# Substitutions in a nanobody against a bacterial DUF3108 domain-containing protein

The target is a bacterial DUF3108 domain-containing protein: MNALIALLLIAAGFSDPGIPNGEKVVYLGYDQGTTREIIHEVYDKGDHYYSIHKHIDTTRIVTKCWVRKSDFSTIRMIKDRSGRFQLGVESIEGGILVSDGFKDKQSMLKHEGRFYDRHTLIEAFRAFPFDDPGTIEFGFFESNVGTVITGACVYGGIHTIQTEIGDFRCHKLTLGFKSFIVKTLYKVVLAGRSFDFYYEVAEPHRMIYWTDNKDGYMKLIRIENEGE

The starting nanobody, numbered sequentially along its chain, is: EVQLLESGGGEVQPGGSLRLSCAASGFTMILYVMSWYRQAPGKQREWVSTIGILGNTDYAESVKGRFTISRDNAKNTLYLQMSSLRAEDTAVYYCATRLGFGLFLDSDDELYWGQGTLVTVKP

Predicted starting complex, target first:
Amino acid sequence: MNALIALLLIAAGFSDPGIPNGEKVVYLGYDQGTTREIIHEVYDKGDHYYSIHKHIDTTRIVTKCWVRKSDFSTIRMIKDRSGRFQLGVESIEGGILVSDGFKDKQSMLKHEGRFYDRHTLIEAFRAFPFDDPGTIEFGFFESNVGTVITGACVYGGIHTIQTEIGDFRCHKLTLGFKSFIVKTLYKVVLAGRSFDFYYEVAEPHRMIYWTDNKDGYMKLIRIENEGE
Amino acid sequence: EVQLLESGGGEVQPGGSLRLSCAASGFTMILYVMSWYRQAPGKQREWVSTIGILGNTDYAESVKGRFTISRDNAKNTLYLQMSSLRAEDTAVYYCATRLGFGLFLDSDDELYWGQGTLVTVKP
């Protein structure tokens, strides 16, 4: 009993998979009847990774993410829409600093420990320990909710994903939530969507496919730089 | 279909009070962050107030202490109680929400807006 409980309490967390510096990939993104290319770049900055996600469409959404190498927890995220600041989320002593471009306001949420902003999940889930798979619970942050909730990264086995540039064997990860109340809210708010992430089995475990299992997806269409 | 319908606007003297309402349909209001925005003639739309899922409230500095946001989840209705009104508060007032846990979808970042209700504070 005690050894099994202790093992469950110290389950493996996210860890640095070694993302090549300057990796650049392009996804075809689809949402509500429209498509766009989405460019992802990742840079190794020594003690953290910096990634940038660019939507090539009229929204011109640009999301910049800084994550810790140790556990891929969020250091900072900045999101712009059409060249204008929309949202900032930053880890600070004692909590989370949220800068809201719609409100033109900063506020602080008290929070102990690490957290994972929704915009950094592609990077964080890439850090899943695929060689010892299980479920990882983590502090999930969505500014629209306004608090950190317990998310779960749930392993779903190996699947083949067909793309225009080839077939990829992938590890499947599903975003889940621990609380029954959050699960119920999730069903209603997301209209039954669920989120699956597919990471290539071959190192460096690039994300090949993401889907909300309804009408939204991102699928790899080009590797422009494998990085070093 | 998500719809937001504001009402309760009108003309008022300086120092007066008004209560705005926003009737929501197509979603359950308790599950969302709800906000009021306003747009004065010739100005950009600006944030006024927000009520969070947990009932926590927040206000723009220009209205803090004078305006109170609230909601009645049984009636699926958002309110803005405005008091000590000033000429500068003259604007079209909109209620707004953002639906859902967006991860990477563009539509998750859109605000859904009502039609607006005009508040005029006489000089």

All structures and binding effects described here come from computation, not measurement.

1. Y59R moves predicted binding in neither direction. In the binder's CDR2, Y59 makes a backbone hydrogen bond to target K105, whereas R59 only grazes that lysine. Binder L103 also gains contact with target W210, so the lost bond may be either unimportant or compensated. The starting design remains the baseline.

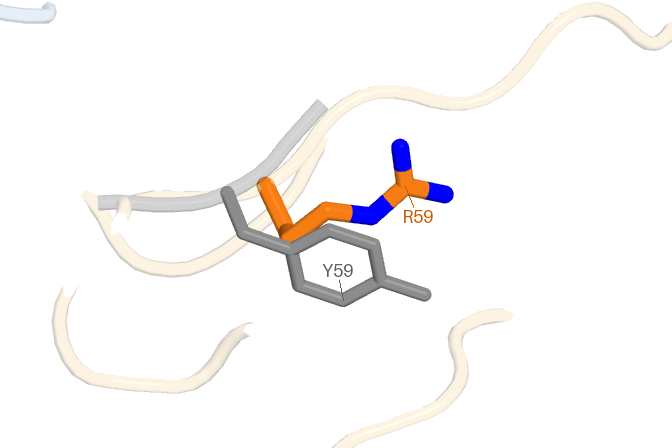
Y59R, with the old side chain in gray and the new one in orange; target residues, blue in other close-ups, are too distant to be drawn. In every panel, a dashed line is a polar contact in that particular model; a bond that most other predictions lack is treated as absent in the text.

2. The L31A variant's predicted affinity for the target increases. Leucine and alanine at this CDR1 position both rest against target V188 and V189, a hydrophobic patch on a helix. A methyl group appears sufficient to reach the patch, but the unchanged contacts do not explain the gain. L31A joins the baseline.

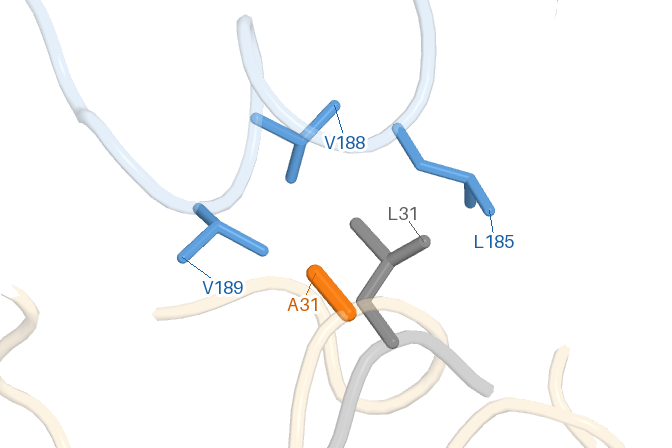
L31A beside target L185, V188 and V189.

3. Once R98I is in the sequence, affinity is expected to stay about the same. In CDR3, R98 lies against target F102 and hydrogen bonds to target N144. Isoleucine keeps only the nonpolar contact, which may be enough here. A potentially repulsive approach of binder K64 to target K105 also disappears. The baseline keeps R98.

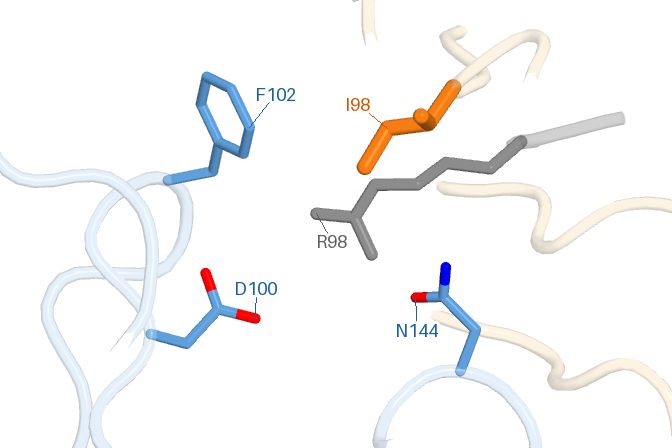
R98I with target D100, F102 and N144.

4. The computed verdict on Y32V is unchanged binding. The CDR1 tyrosine only brushes target V189, and valine makes no lasting contact, suggesting that the ring contributes little. Elsewhere, binder I53 picks up target L185 while binder F104 loses target M218. The substitution is not kept.

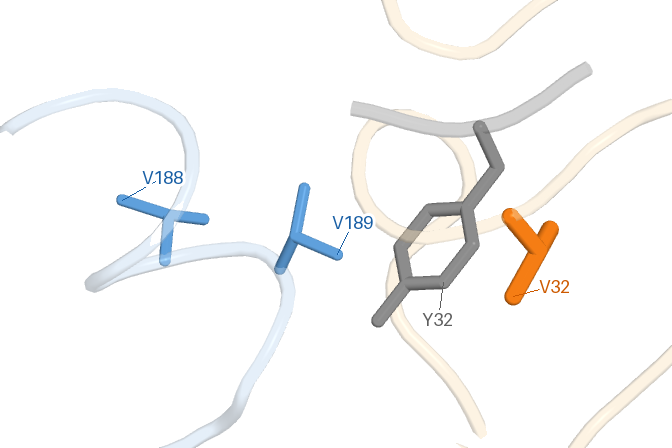
Y32V near target V188 and V189.

5. For L111W, the predicted change in binding is a large decrease. In the baseline, CDR3 residue L111 has no stable contact with the target, and with tryptophan the binder can no longer be placed reliably. Contacts therefore offer no explanation, although the bulky indole might disturb the shape of the loop. L111 stays.

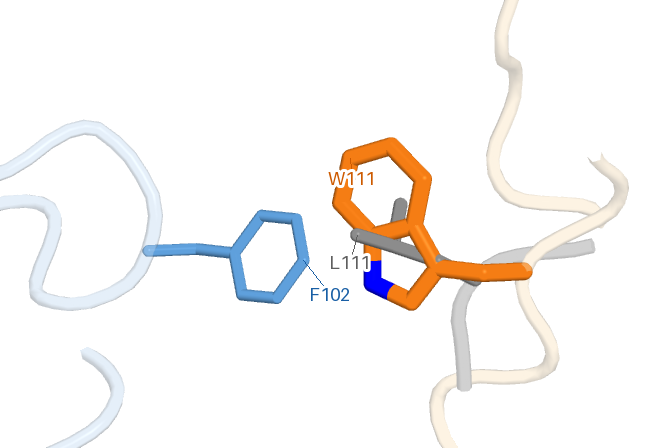
L111W with target F102.

6. G52L shifts predicted binding upward. The CDR2 glycine has no steady partner, whereas leucine packs against N144 in a target loop. Binder G100 gains a backbone hydrogen bond to the same asparagine, and binder I30 and L105 reach target V188 and R193, respectively. Binder T50 loses target K103, and binder R98 loses target F102. The added side chain plausibly fills space beside the target loop and helps seat CDR3 against it. The baseline becomes L31A+G52L.

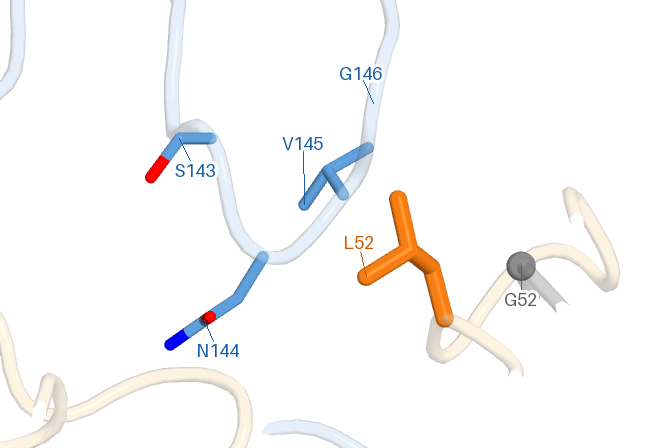
G52L beside target S143, N144, V145 and G146.

7. The G102K variant's modelled affinity is maintained. The CDR3 glycine lightly touches target F195 and W210. Lysine forms salt bridges with target D31, D212 and D215, but also sits near the positive target R193, and some packing shifts elsewhere. Repulsion and the cost of stripping water from the charges may cancel the benefit of the bridges. G102 is retained.

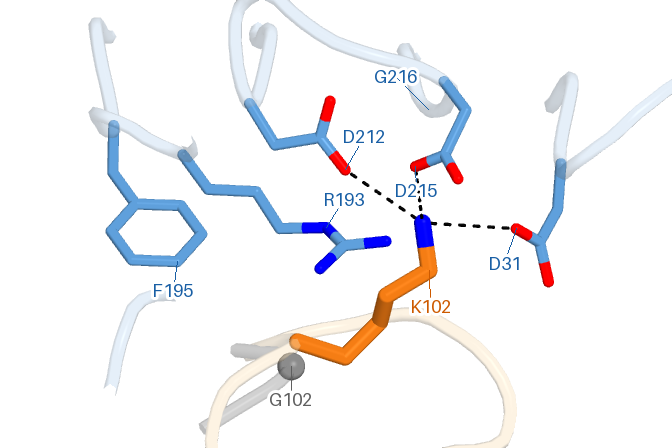
G102K among target D31, R193, F195, D212, D215 and G216.

8. With I30Y in place, affinity is predicted to be lower. In CDR1, I30 contacts both L185 and V188 on the target helix, while tyrosine keeps only V188. The branched aliphatic side chain probably fits this hydrophobic surface better than a long ring with a polar tip. Binder S107 gains a hydrogen bond to target N144, and binder L105 loses target R193. The baseline keeps I30.

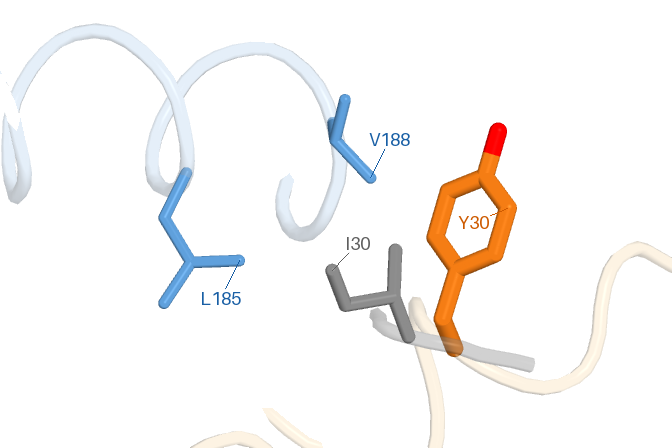
I30Y with target L185 and V188.

9. The computed verdict on R98S is reduced binding. Serine gives up the arginine's hydrogen bond to target N144 and finds no other partner. Binder S107 also loses hydrogen bonds to target R118 and N144, though binder I53 and F104 gain some packing. R98I removed the same arginine bond without penalty, so that bond alone is an unlikely explanation. A larger side chain may support CDR3, or the position may matter more once L52 is present. R98 stays.

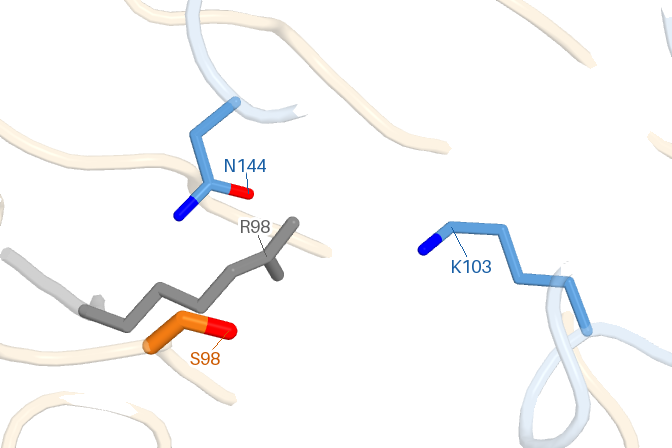
R98S with target K103 and N144.

10. For the reversion A31L, no clear change in binding is predicted. Binder A31 now contacts only target V189, and leucine adds target V188, with other packing changes at binder L54 and L105. Alanine's earlier advantage is not seen with G52L present, which suggests that the preference here depends on the rest of the interface. A31 remains in the baseline.

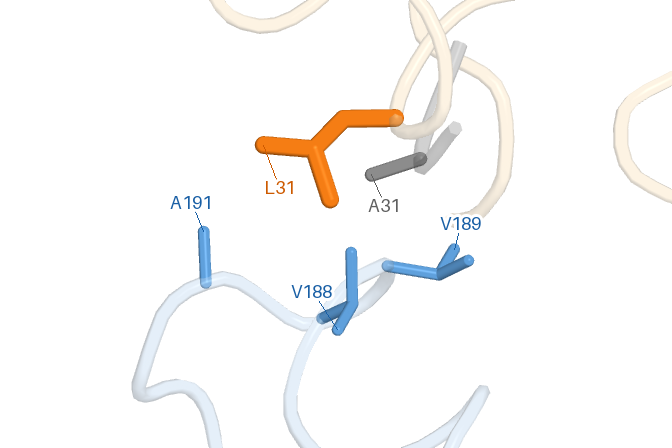
A31L beside target V188, V189 and A191.

11. I53V leaves predicted binding level. Both residues at this CDR2 position form a main-chain hydrogen bond with the backbone of target N144, while side-chain packing moves from target V145 to V189. Binder L54 and F101 gain hydrophobic contacts as well. The preserved bond and the exchange of one valine partner for another may explain the tolerance. I53 is retained.

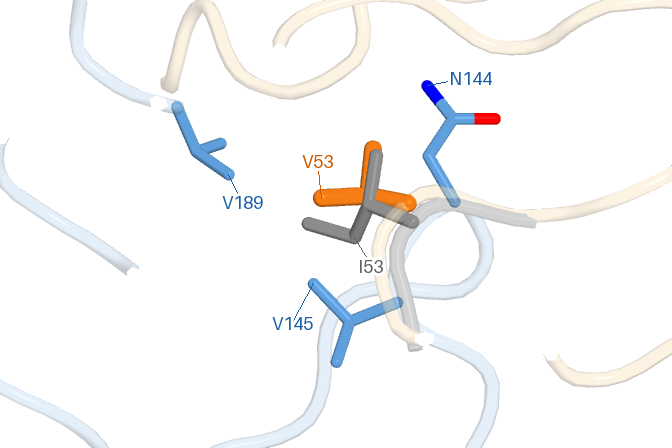
I53V with target N144, V145 and V189.

12. The N56K variant's predicted affinity increases. In CDR2, N56 hydrogen bonds to the backbone of target G146, whereas lysine only skims target L109 and G146, so the local contacts do not account for the gain. Elsewhere, binder L54 meets target L185, and binder F101 moves from target V145 and V189 to the aromatic Y186 and F195. This repacking might contribute, but the same new contacts appear with I53V without benefit. Binder L105 loses target R193, as it does in the neutral and weaker variants since G52L. N56K joins the baseline.

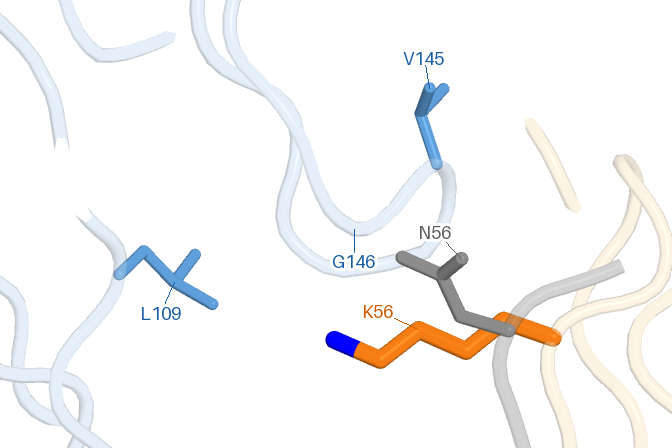
N56K near target L109, V145 and G146.

13. Once S107D is introduced, affinity is expected to be lower. In CDR3, S107 hydrogen bonds to target R118 and makes a backbone hydrogen bond to target N144. Aspartate exchanges both for a salt bridge with target R81. Binder L99 also loses its backbone bond to target N144 and its contact with target R193, and binder F101 leaves target Y186. The new charge pair may draw the loop away from a better arrangement. S107 stays.

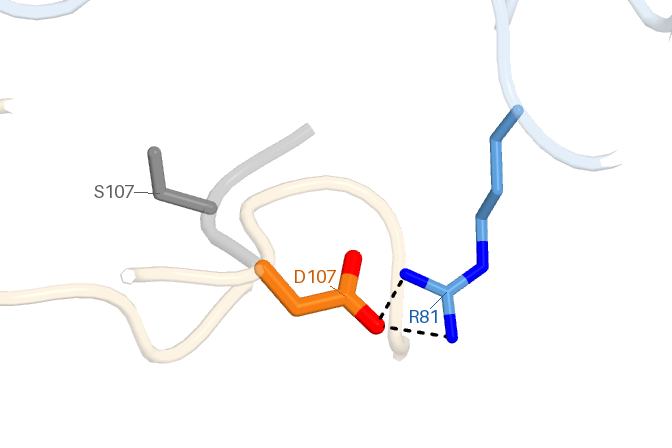
S107D with target R81, the old binder superimposed on the new pose.

14. The computed verdict on L105Y is reduced binding. In CDR3, L105 nestles against target D31, Q32, W210 and D215, while tyrosine makes only glancing contact with target K79 and R118. Nearby, binder L103 loses target F140, binder L99 loses target R193, and binder D106 loses its backbone bond to target D31. Some new packing forms, but the larger ring appears to fit the leucine site poorly and to displace its neighbors. L105 is retained.

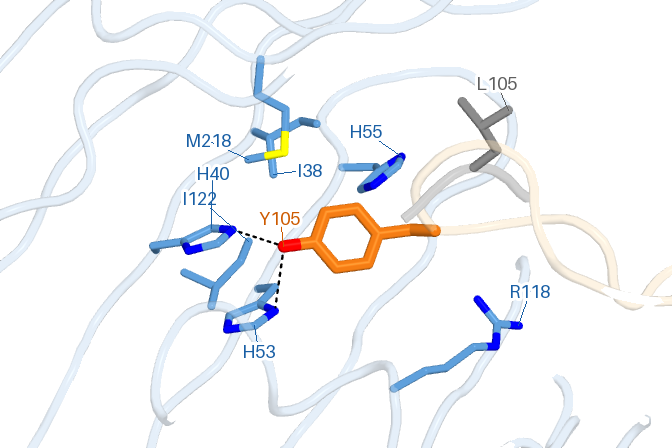
L105Y with target I38, H40, H53, H55, R118, I122 and M218.

The best design carries L31A+G52L+N56K, has a confidently modelled interface and is predicted to bind far better than the starting nanobody: EVQLLESGGGEVQPGGSLRLSCAASGFTMIAYVMSWYRQAPGKQREWVSTILILGKTDYAESVKGRFTISRDNAKNTLYLQMSSLRAEDTAVYYCATRLGFGLFLDSDDELYWGQGTLVTVKP

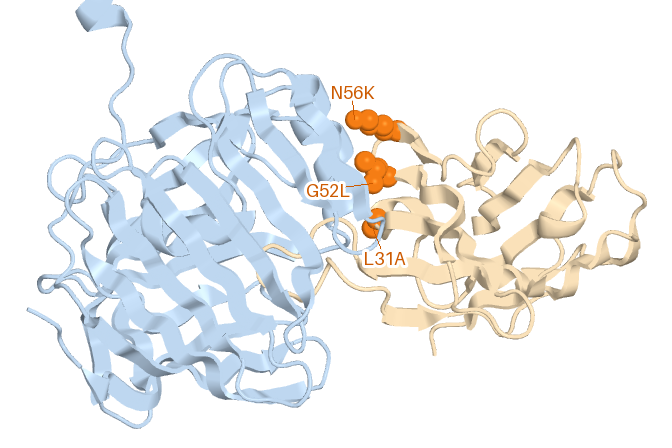
The final complex, with the target in pale blue, the binder in pale orange and side chains that differ from the start as orange spheres.

Against this target, the predictions favor a CDR3 with a hydrophobic center. Binder F101, L103 and F104 lie against a largely nonpolar surface that includes target I122, F140, L175, F177, Y186, F195, F197 and W210, although their importance is inferred from contacts alone. Beside them, binder position 105 favors leucine over tyrosine. Acidic residues follow, with binder D106 and D109 pairing with target R81, and binder D108 with target K79 and R118. Outside CDR3, binder D58 pairs with target K103 and K105, and the framework aromatics Y37 and W47 cover target F102 and K103.

Target N144 is a second focus, hydrogen bonded by binder I53, R98, L99, G100 and S107, mostly through backbone groups. Around it, the predictions favor leucine over glycine at binder position 52, serine over aspartate at 107 and arginine over serine at 98. Lysine is preferred to asparagine at 56, for no clear structural reason. Facing the target helix at V188 and V189, the binder does best with aliphatic residues: isoleucine at 30, and alanine at 31, where leucine does about as well once L52 is present.

The predictions disfavor bulky aromatic replacements at binder positions 30, 105 and especially 111. They also give no reward for the salt bridges added at 102 and 107, which suggests that preserving the packing and hydrogen bonds of CDR3 matters more than adding charge pairs.